Tuning an antibody Fv against a bacterial DUF1272 protein

The target was a bacterial DUF1272 domain-containing protein.

Target sequence: MKVLLRSKITCSECGHQKEEEMPTNACQFFYYCESCGMLLRPKAGDCCVFCSYGSVPCPPVQQGSCAC

Starting Fv, with heavy (HC) and light (LC) chains each numbered sequentially: VH: EVKLVESGGGLVQPGGSLKLSCAASGITVSDYFMSWVRQTPEKRLEWVAYIALSSSYTYYPDTVKGRFTISRDNAKNSLYLQMSSLRSEDTAMYYCARLIVMPFRSRGMDVWGAGTTVTVSS VL: DIQMTQSPSSLSASLGGKVTITCKASQDIYGLIAWYQHKPGKGPRLLIQYANELAPDIPSRFTGSGSGRDYSFSISNLEPEDIAIYYCLQSDDLFTFGGGTQLEIK

Predicted starting complex, target first:
Amino acid sequence: MKVLLRSKITCSECGHQKEEEMPTNACQFFYYCESCGMLLRPKAGDCCVFCSYGSVPCPPVQQGSCAC
Amino acid sequence: EVKLVESGGGLVQPGGSLKLSCAASGITVSDYFMSWVRQTPEKRLEWVAYIALSSSYTYYPDTVKGRFTISRDNAKNSLYLQMSSLRSEDTAMYYCARLIVMPFRSRGMDVWGAGTTVTVSS
Amino acid sequence: DIQMTQSPSSLSASLGGKVTITCKASQDIYGLIAWYQHKPGKGPRLLIQYANELAPDIPSRFTGSGSGRDYSFSISNLEPEDIAIYYCLQSDDLFTFGGGTQLEIK
């Protein structure tokens, strides 16, 4: 299974989208929107911001190696 | 060289209004988040507003929400803070600052002016 | 609302010495803390961002560390120009400054 390293985050406050390169060895627990400044945190049940707001989940989740 | 210069401070009675200005040089104000922070007579720092890249997104702490309005004028390369319903506890040195937002790291104010003093007193 | 408890409120140290200032957050802030120096007649100066990263042109004798709720800031090889008030700032949920620490040097 090929791990995808880029994910498009959509800000839940302003709708701004940006493709970001994801950390490969950690779950990202926060993200500041560079358009409106809103802090994004994972939704309940999600382990990282990419799982909640991204087009592709974070690498640990793709590999099944991070319970978050 | 980035420089921020505040003006418009002064003495005002409780319930009054003031509009602070911040003239910027060396940066284009519309390219950055911008903020206002105040220092009270007790030497506490308090954040009072920021404006995002879109001027539609402005944020305030509960202590000033509804009374203060941050805005900018891109043609004048200037930031403003309209203050109304002023209280004695709004007495402070007011600073404008550039707010840097780094999505995976932090947000914080890296360039500050020297401040303008607001005194709210009978 | 995140509270930042900064300690001590003041301290005195000798030239060439080292001091450490702490900030404790009321909840985890994930390293989203900065440290500022403030001198009379000037705006605050950013020293440390993201807990331990030096801001541009800041000497390495300024250091930051910590995680979770507990953060520290140190100045080594103290110089007379270091006389100032120092503040931490959390940026996890909007912005909250610590109460400040006045540094005196003898």

All structures and binding outcomes here were computed, and none was measured in an experiment.

The first variant combined HC F33S in CDR-H1 with HC P103S in CDR-H3, for a large predicted loss. HC F33 had covered the target's E34 to G37 stretch, while HC P103 had rested against target Y31 and E34 and shared a backbone hydrogen bond with target Y32. The model could not place the variant reliably. Small polar serines plausibly gave up both packing and proline's rigidity. The starting design remained the running best.

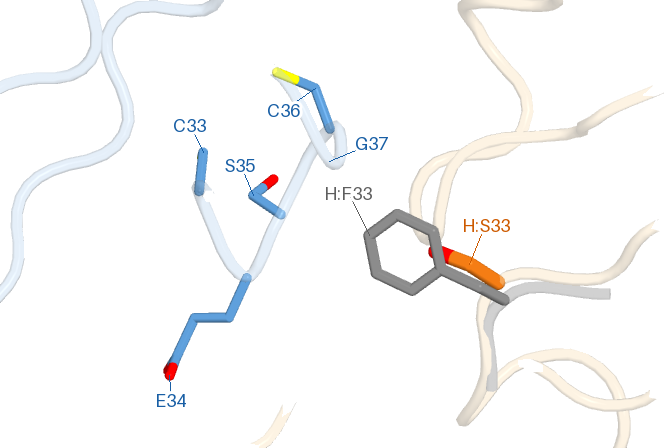
HC F33S laid onto the earlier pose beside target C33 to G37, with the old side chain gray, the new one orange and the target blue. Here and below, any dashes link polar atoms that lie close in one sampled model; the text follows the consensus of the predictions, so the two can differ.

HC M102K in CDR-H3 with LC L32G in CDR-L1 was predicted to bind better and became the running best. HC position 102 only brushed target Y32 either way, and glycine gave up the leucine's packing on target F30 and Y32. LC Y50 also left target F30, while LC D92 traded its salt bridge with target R41 for a hydrogen bond to target Y32. These contacts did not readily explain the gain.

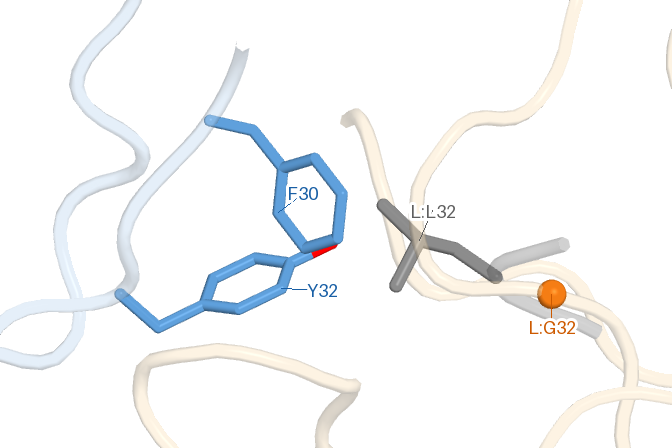
LC L32G with target F30 and Y32.

HC R107F, in CDR-H3, left predicted binding about the same and was not kept. Arginine had lain against target Y32 and hydrogen-bonded to the target G37 backbone. Phenylalanine packed on both without that bond, and nearby contacts rearranged, suggesting that the positive charge was dispensable.

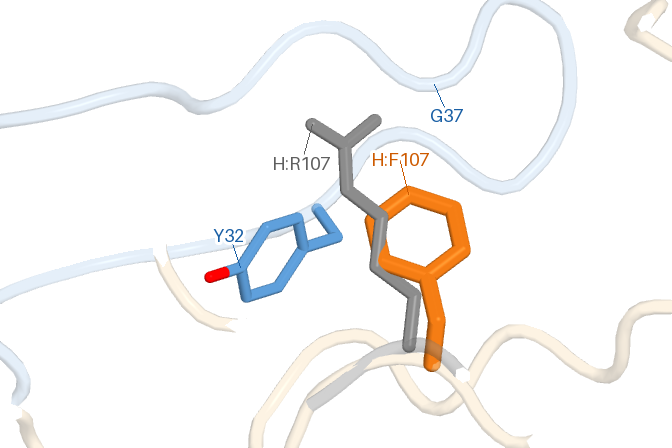
HC R107F with target Y32 and G37.

With HC A52E in CDR-H2 and HC S106M in CDR-H3, the Fv was far less likely to bind, by the model. Glutamate still touched target C36, as alanine had, and HC position 106 stayed marginal. However, HC L53 lost its backbone bond to target S35, and HC Y57 came off target C36. A larger, charged residue may have crowded this loop, although the methionine could have contributed.

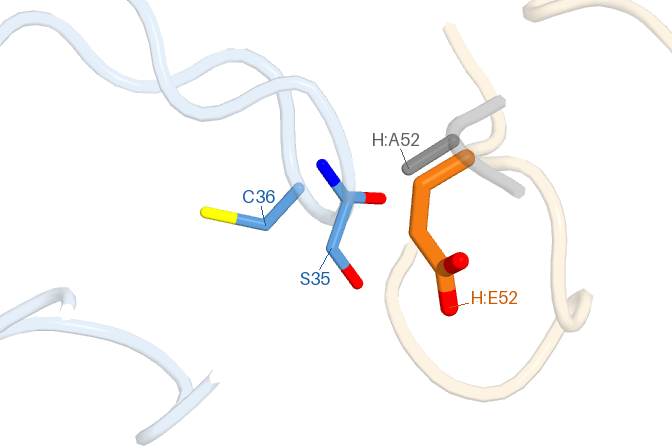
HC A52E with target S35 and C36.

Pairing HC Y57W in CDR-H2 with HC F104N in CDR-H3 was predicted to destabilize the complex greatly. Tryptophan kept the tyrosine's contacts with target C14 and C36 and added target E13. Asparagine lost the phenylalanine's packing on target E20, Q28, Y31 and F50, along with its backbone bond to target Q28. Putting a short polar group against this partly aromatic patch seemed the likelier cause.

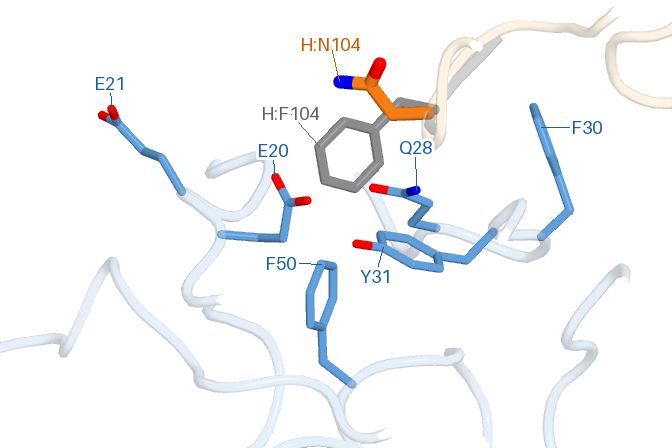
HC F104N with target E20, Q28, F30, Y31 and F50.

LC Y30W, in CDR-L1, gave a predicted gain and was carried forward. Tyrosine had touched target F30 and R41. Tryptophan kept both, reached target F29 and L39, and hydrogen-bonded to target Y32, whose bonds with LC S91 and LC D92 were lost or rearranged. The broader ring probably covered this largely hydrophobic surface better.

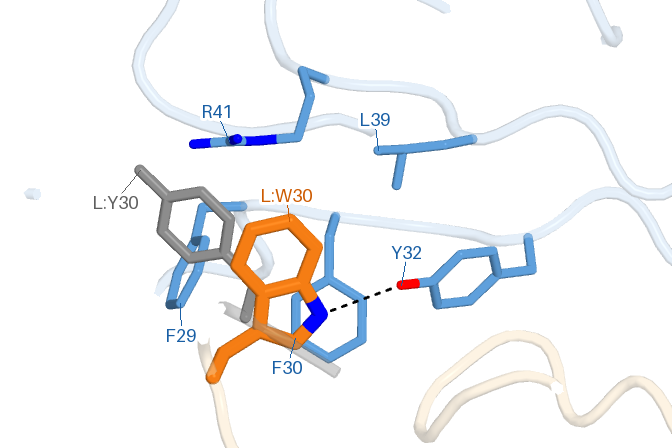
LC Y30W with target F29, F30, Y32, L39 and R41.

The CDR-H3 change HC R105M was predicted to bind worse. Both side chains only grazed target F30 and Y32, but LC W30 lost its hydrogen bond to target Y32 and its packing on target L39. The effect therefore looked indirect, perhaps arising through loop shape or charge.

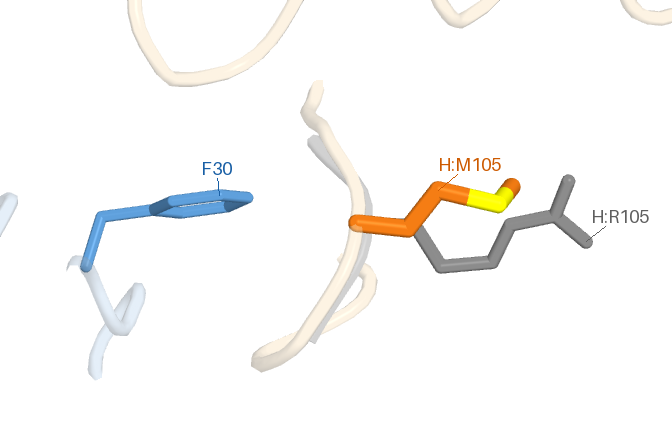
HC R105M with target F30.

A large predicted loss followed from HC Y50L in CDR-H2, HC P103D, and LC S91Y in CDR-L3. Leucine packed on target Y32 in place of the tyrosine's hydrogen bond to the target C36 backbone. Aspartate lost the proline's hold on target Y31 and Y32, and LC Y91 found no lasting contact. The whole pose shifted, taking HC F33 off target E34 to C36, so no single change could be blamed.

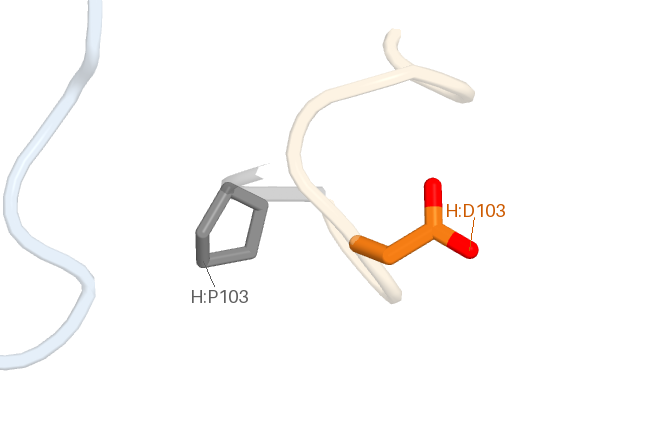
HC P103D, with the old binder laid onto the new pose and no target residue near enough to draw.

HC P103Y together with HC S106F was less likely to bind, by the model. Phenylalanine packed on target Y32, which serine had hardly reached, but tyrosine kept neither the proline's packing on target Y31 nor its backbone bond to target Y32. HC F33 also slipped off target S35 and C36. The new packing apparently could not make up for these losses.

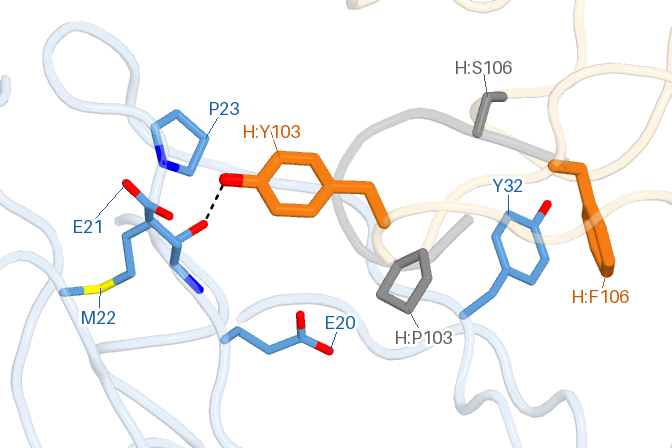
HC P103Y and HC S106F with target E20 to P23 and Y32, the old binder laid onto the new pose.

On its own, HC P103Y was predicted to bind far worse. The proline's contacts vanished again, as did the backbone bond from HC L53 to target S35. This isolated the cost of replacing proline, whose ring likely shaped the loop for pairing with the target's strand. It also suggested that HC S106F had softened the previous loss.

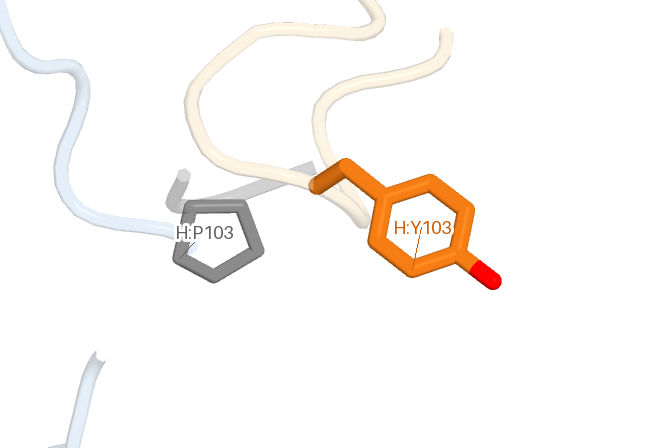
HC P103Y, with the old binder laid onto the new pose and no target residue close enough to show.

HC F33L with LC G32L was predicted to stabilize the complex, making it the running best. The smaller residue at HC 33 kept only target C36, while the restored LC leucine packed on target F30, Y32 and L39. HC Y59 reached target E13 and M38, though LC W30 gave up target L39 and its bond to target Y32. Refilling the hydrophobic patch was a plausible benefit, but neither change was tested alone.

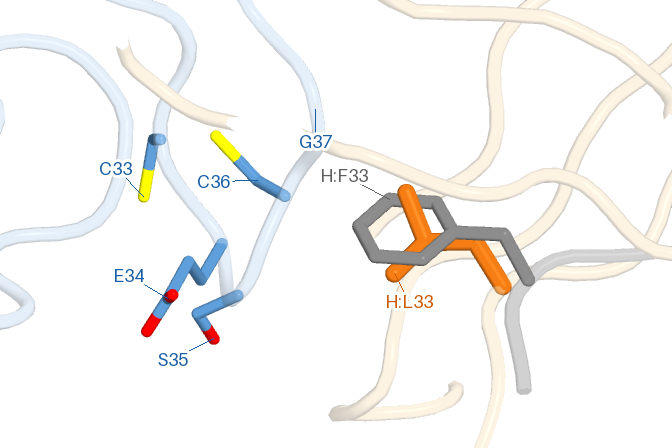
HC F33L with target C33 to G37.

The single change HC P103F brought a large predicted loss. Proline had packed on target Y31 and E34 and bonded through its backbone to target Y32, whereas phenylalanine held no stable contact. Hydrophobic bulk was evidently no substitute for proline's shape.

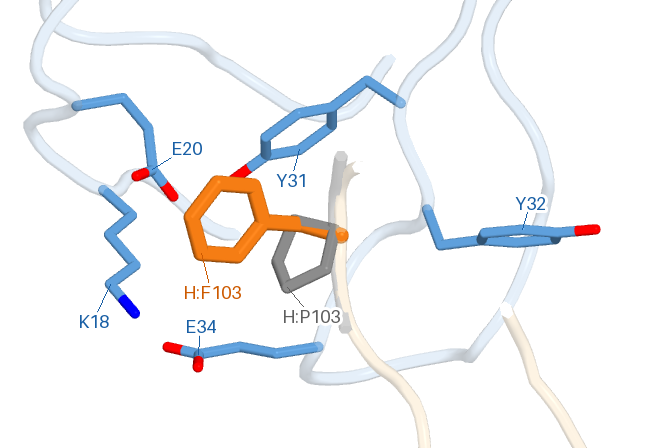
HC P103F with target K18, E20, Y31, Y32 and E34.

Combining HC F104L, LC Y50H in CDR-L2 and LC D92G in CDR-L3 produced a predicted gain, and all three were kept. Leucine lost target E20 but preserved packing on target Q28, Y31 and F50, with a backbone bond to target Q28. Histidine sat against target F30 as tyrosine had, and glycine gave up the salt bridge with target R41, which had re-formed. The source of the gain was unclear, but neither that bridge nor a ring at HC 104 appeared essential.

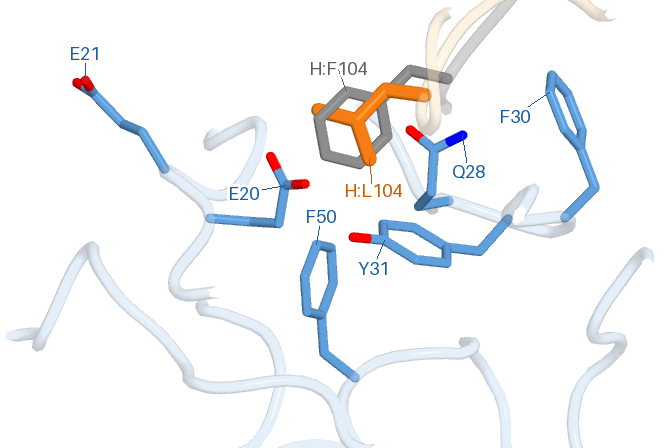
HC F104L with target E20, Q28, F30, Y31 and F50.

HC A52S, HC Y57K and LC W30Y together made no real difference to predicted binding and were dropped. Each new residue kept its predecessor's partner: target C36, C14 and R41, respectively. Serine was probably small enough to fit, and tryptophan's reach may have mattered less now that LC L32 covered the neighboring surface.

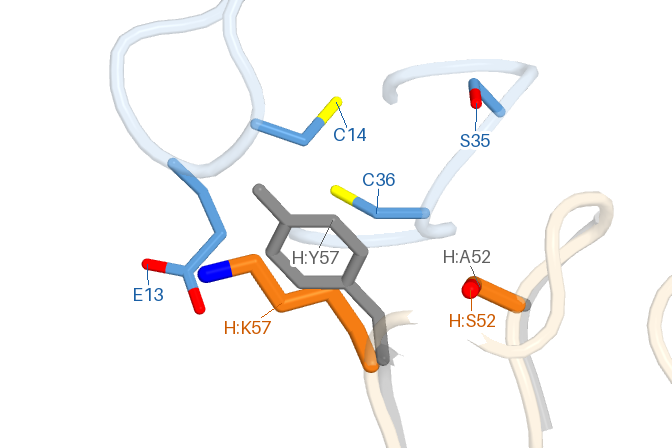
HC Y57K and HC A52S with target E13, C14, S35 and C36.

By the model, HC R105G plus HC S106Y made binding less likely. Both positions stayed at the fringe, near target F30 and Y32, yet HC R107 lost packing on target G37 and LC H50 left target F30. As before, replacing HC R105 coincided with disturbances elsewhere, though the tyrosine may have shared responsibility.

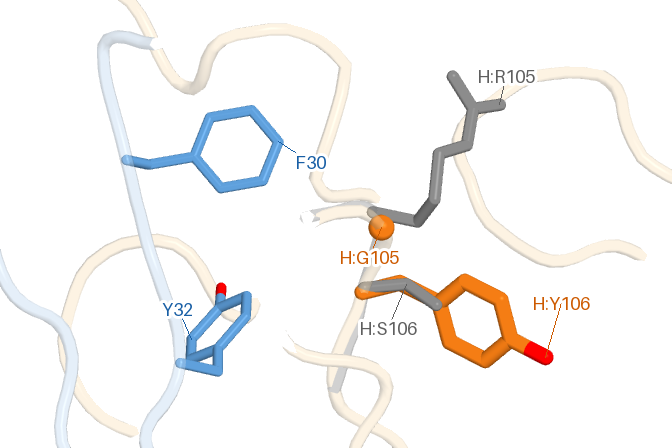
HC R105G and HC S106Y with target F30 and Y32.

Predicted binding was essentially unchanged by HC Y57Q, so the running best stood. Glutamine only skimmed target C14, where tyrosine had packed, and HC Y59 lost its hydrogen bond to target E13. This edge of the interface seemed to contribute little.

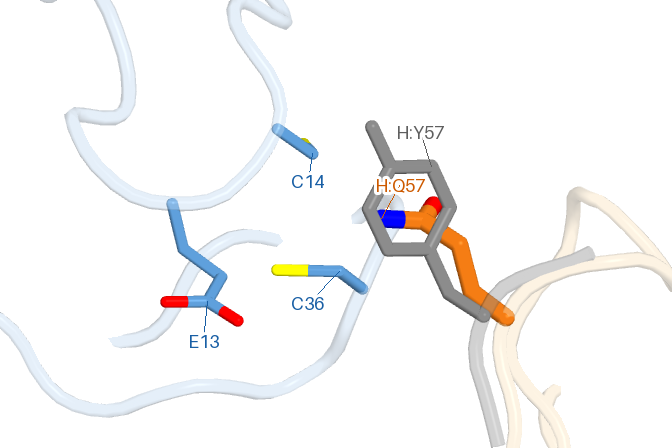
HC Y57Q with target E13, C14 and C36.

The combination of HC Y59M in CDR-H2, HC P103Y and LC W30E was predicted to bind far worse. The original residues had engaged target E13 and M38, Y31 and Y32, and R41, respectively, but the variant had no dependable pose in which to compare contacts. Given its earlier result alone, HC P103Y may have been enough to explain the loss.

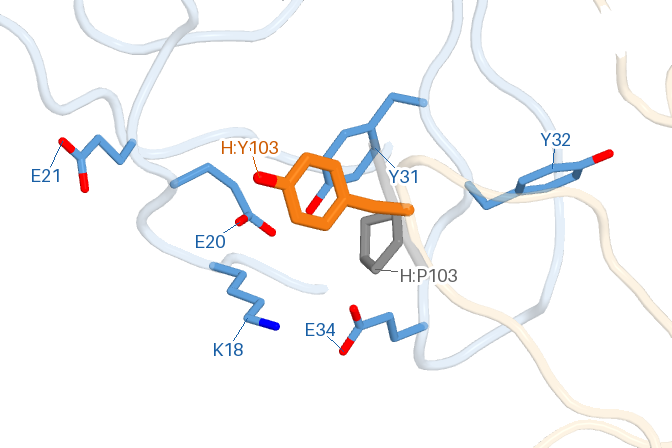
HC P103Y with target K18, E20, E21, Y31, Y32 and E34.

The best design overall carried HC F33L, M102K and F104L and LC Y30W, Y50H and D92G, with LC L32 restored. It had a confidently modelled interface and was predicted to bind far better than the start.

Final sequences: VH: EVKLVESGGGLVQPGGSLKLSCAASGITVSDYLMSWVRQTPEKRLEWVAYIALSSSYTYYPDTVKGRFTISRDNAKNSLYLQMSSLRSEDTAMYYCARLIVKPLRSRGMDVWGAGTTVTVSS VL: DIQMTQSPSSLSASLGGKVTITCKASQDIWGLIAWYQHKPGKGPRLLIQHANELAPDIPSRFTGSGSGRDYSFSISNLEPEDIAIYYCLQSGDLFTFGGGTQLEIK

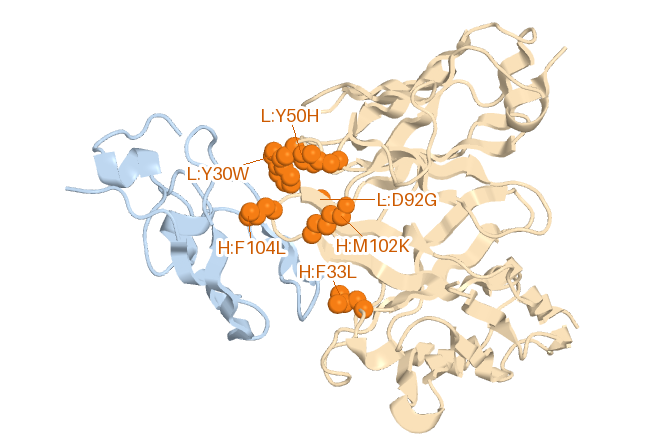
The final complex, with the target pale blue, the binder pale orange and side chains differing from the start as orange spheres.

Against this target, the predictions favored a CDR-H3 paired with the strand at target Y31 and Y32. That meant proline at HC 103, since every variant replacing it lost ground, and a hydrophobic leucine or phenylalanine at HC 104 against target Y31 and F50. They also favored an aromatic at LC 30 beside target R41, and the best design covered target F30, Y32 and L39 with LC L32.

Around target S35 to G37, the favored arrangement was a small residue at HC 52, with HC Y50 and HC L53 hydrogen-bonding to the target backbone. HC 57 and HC 107 tolerated the substitutions tried alone. Beyond replacing the proline, the predictions argued against removing HC R105 and, less certainly because other changes came along, against glutamate at HC 52 or asparagine at HC 104.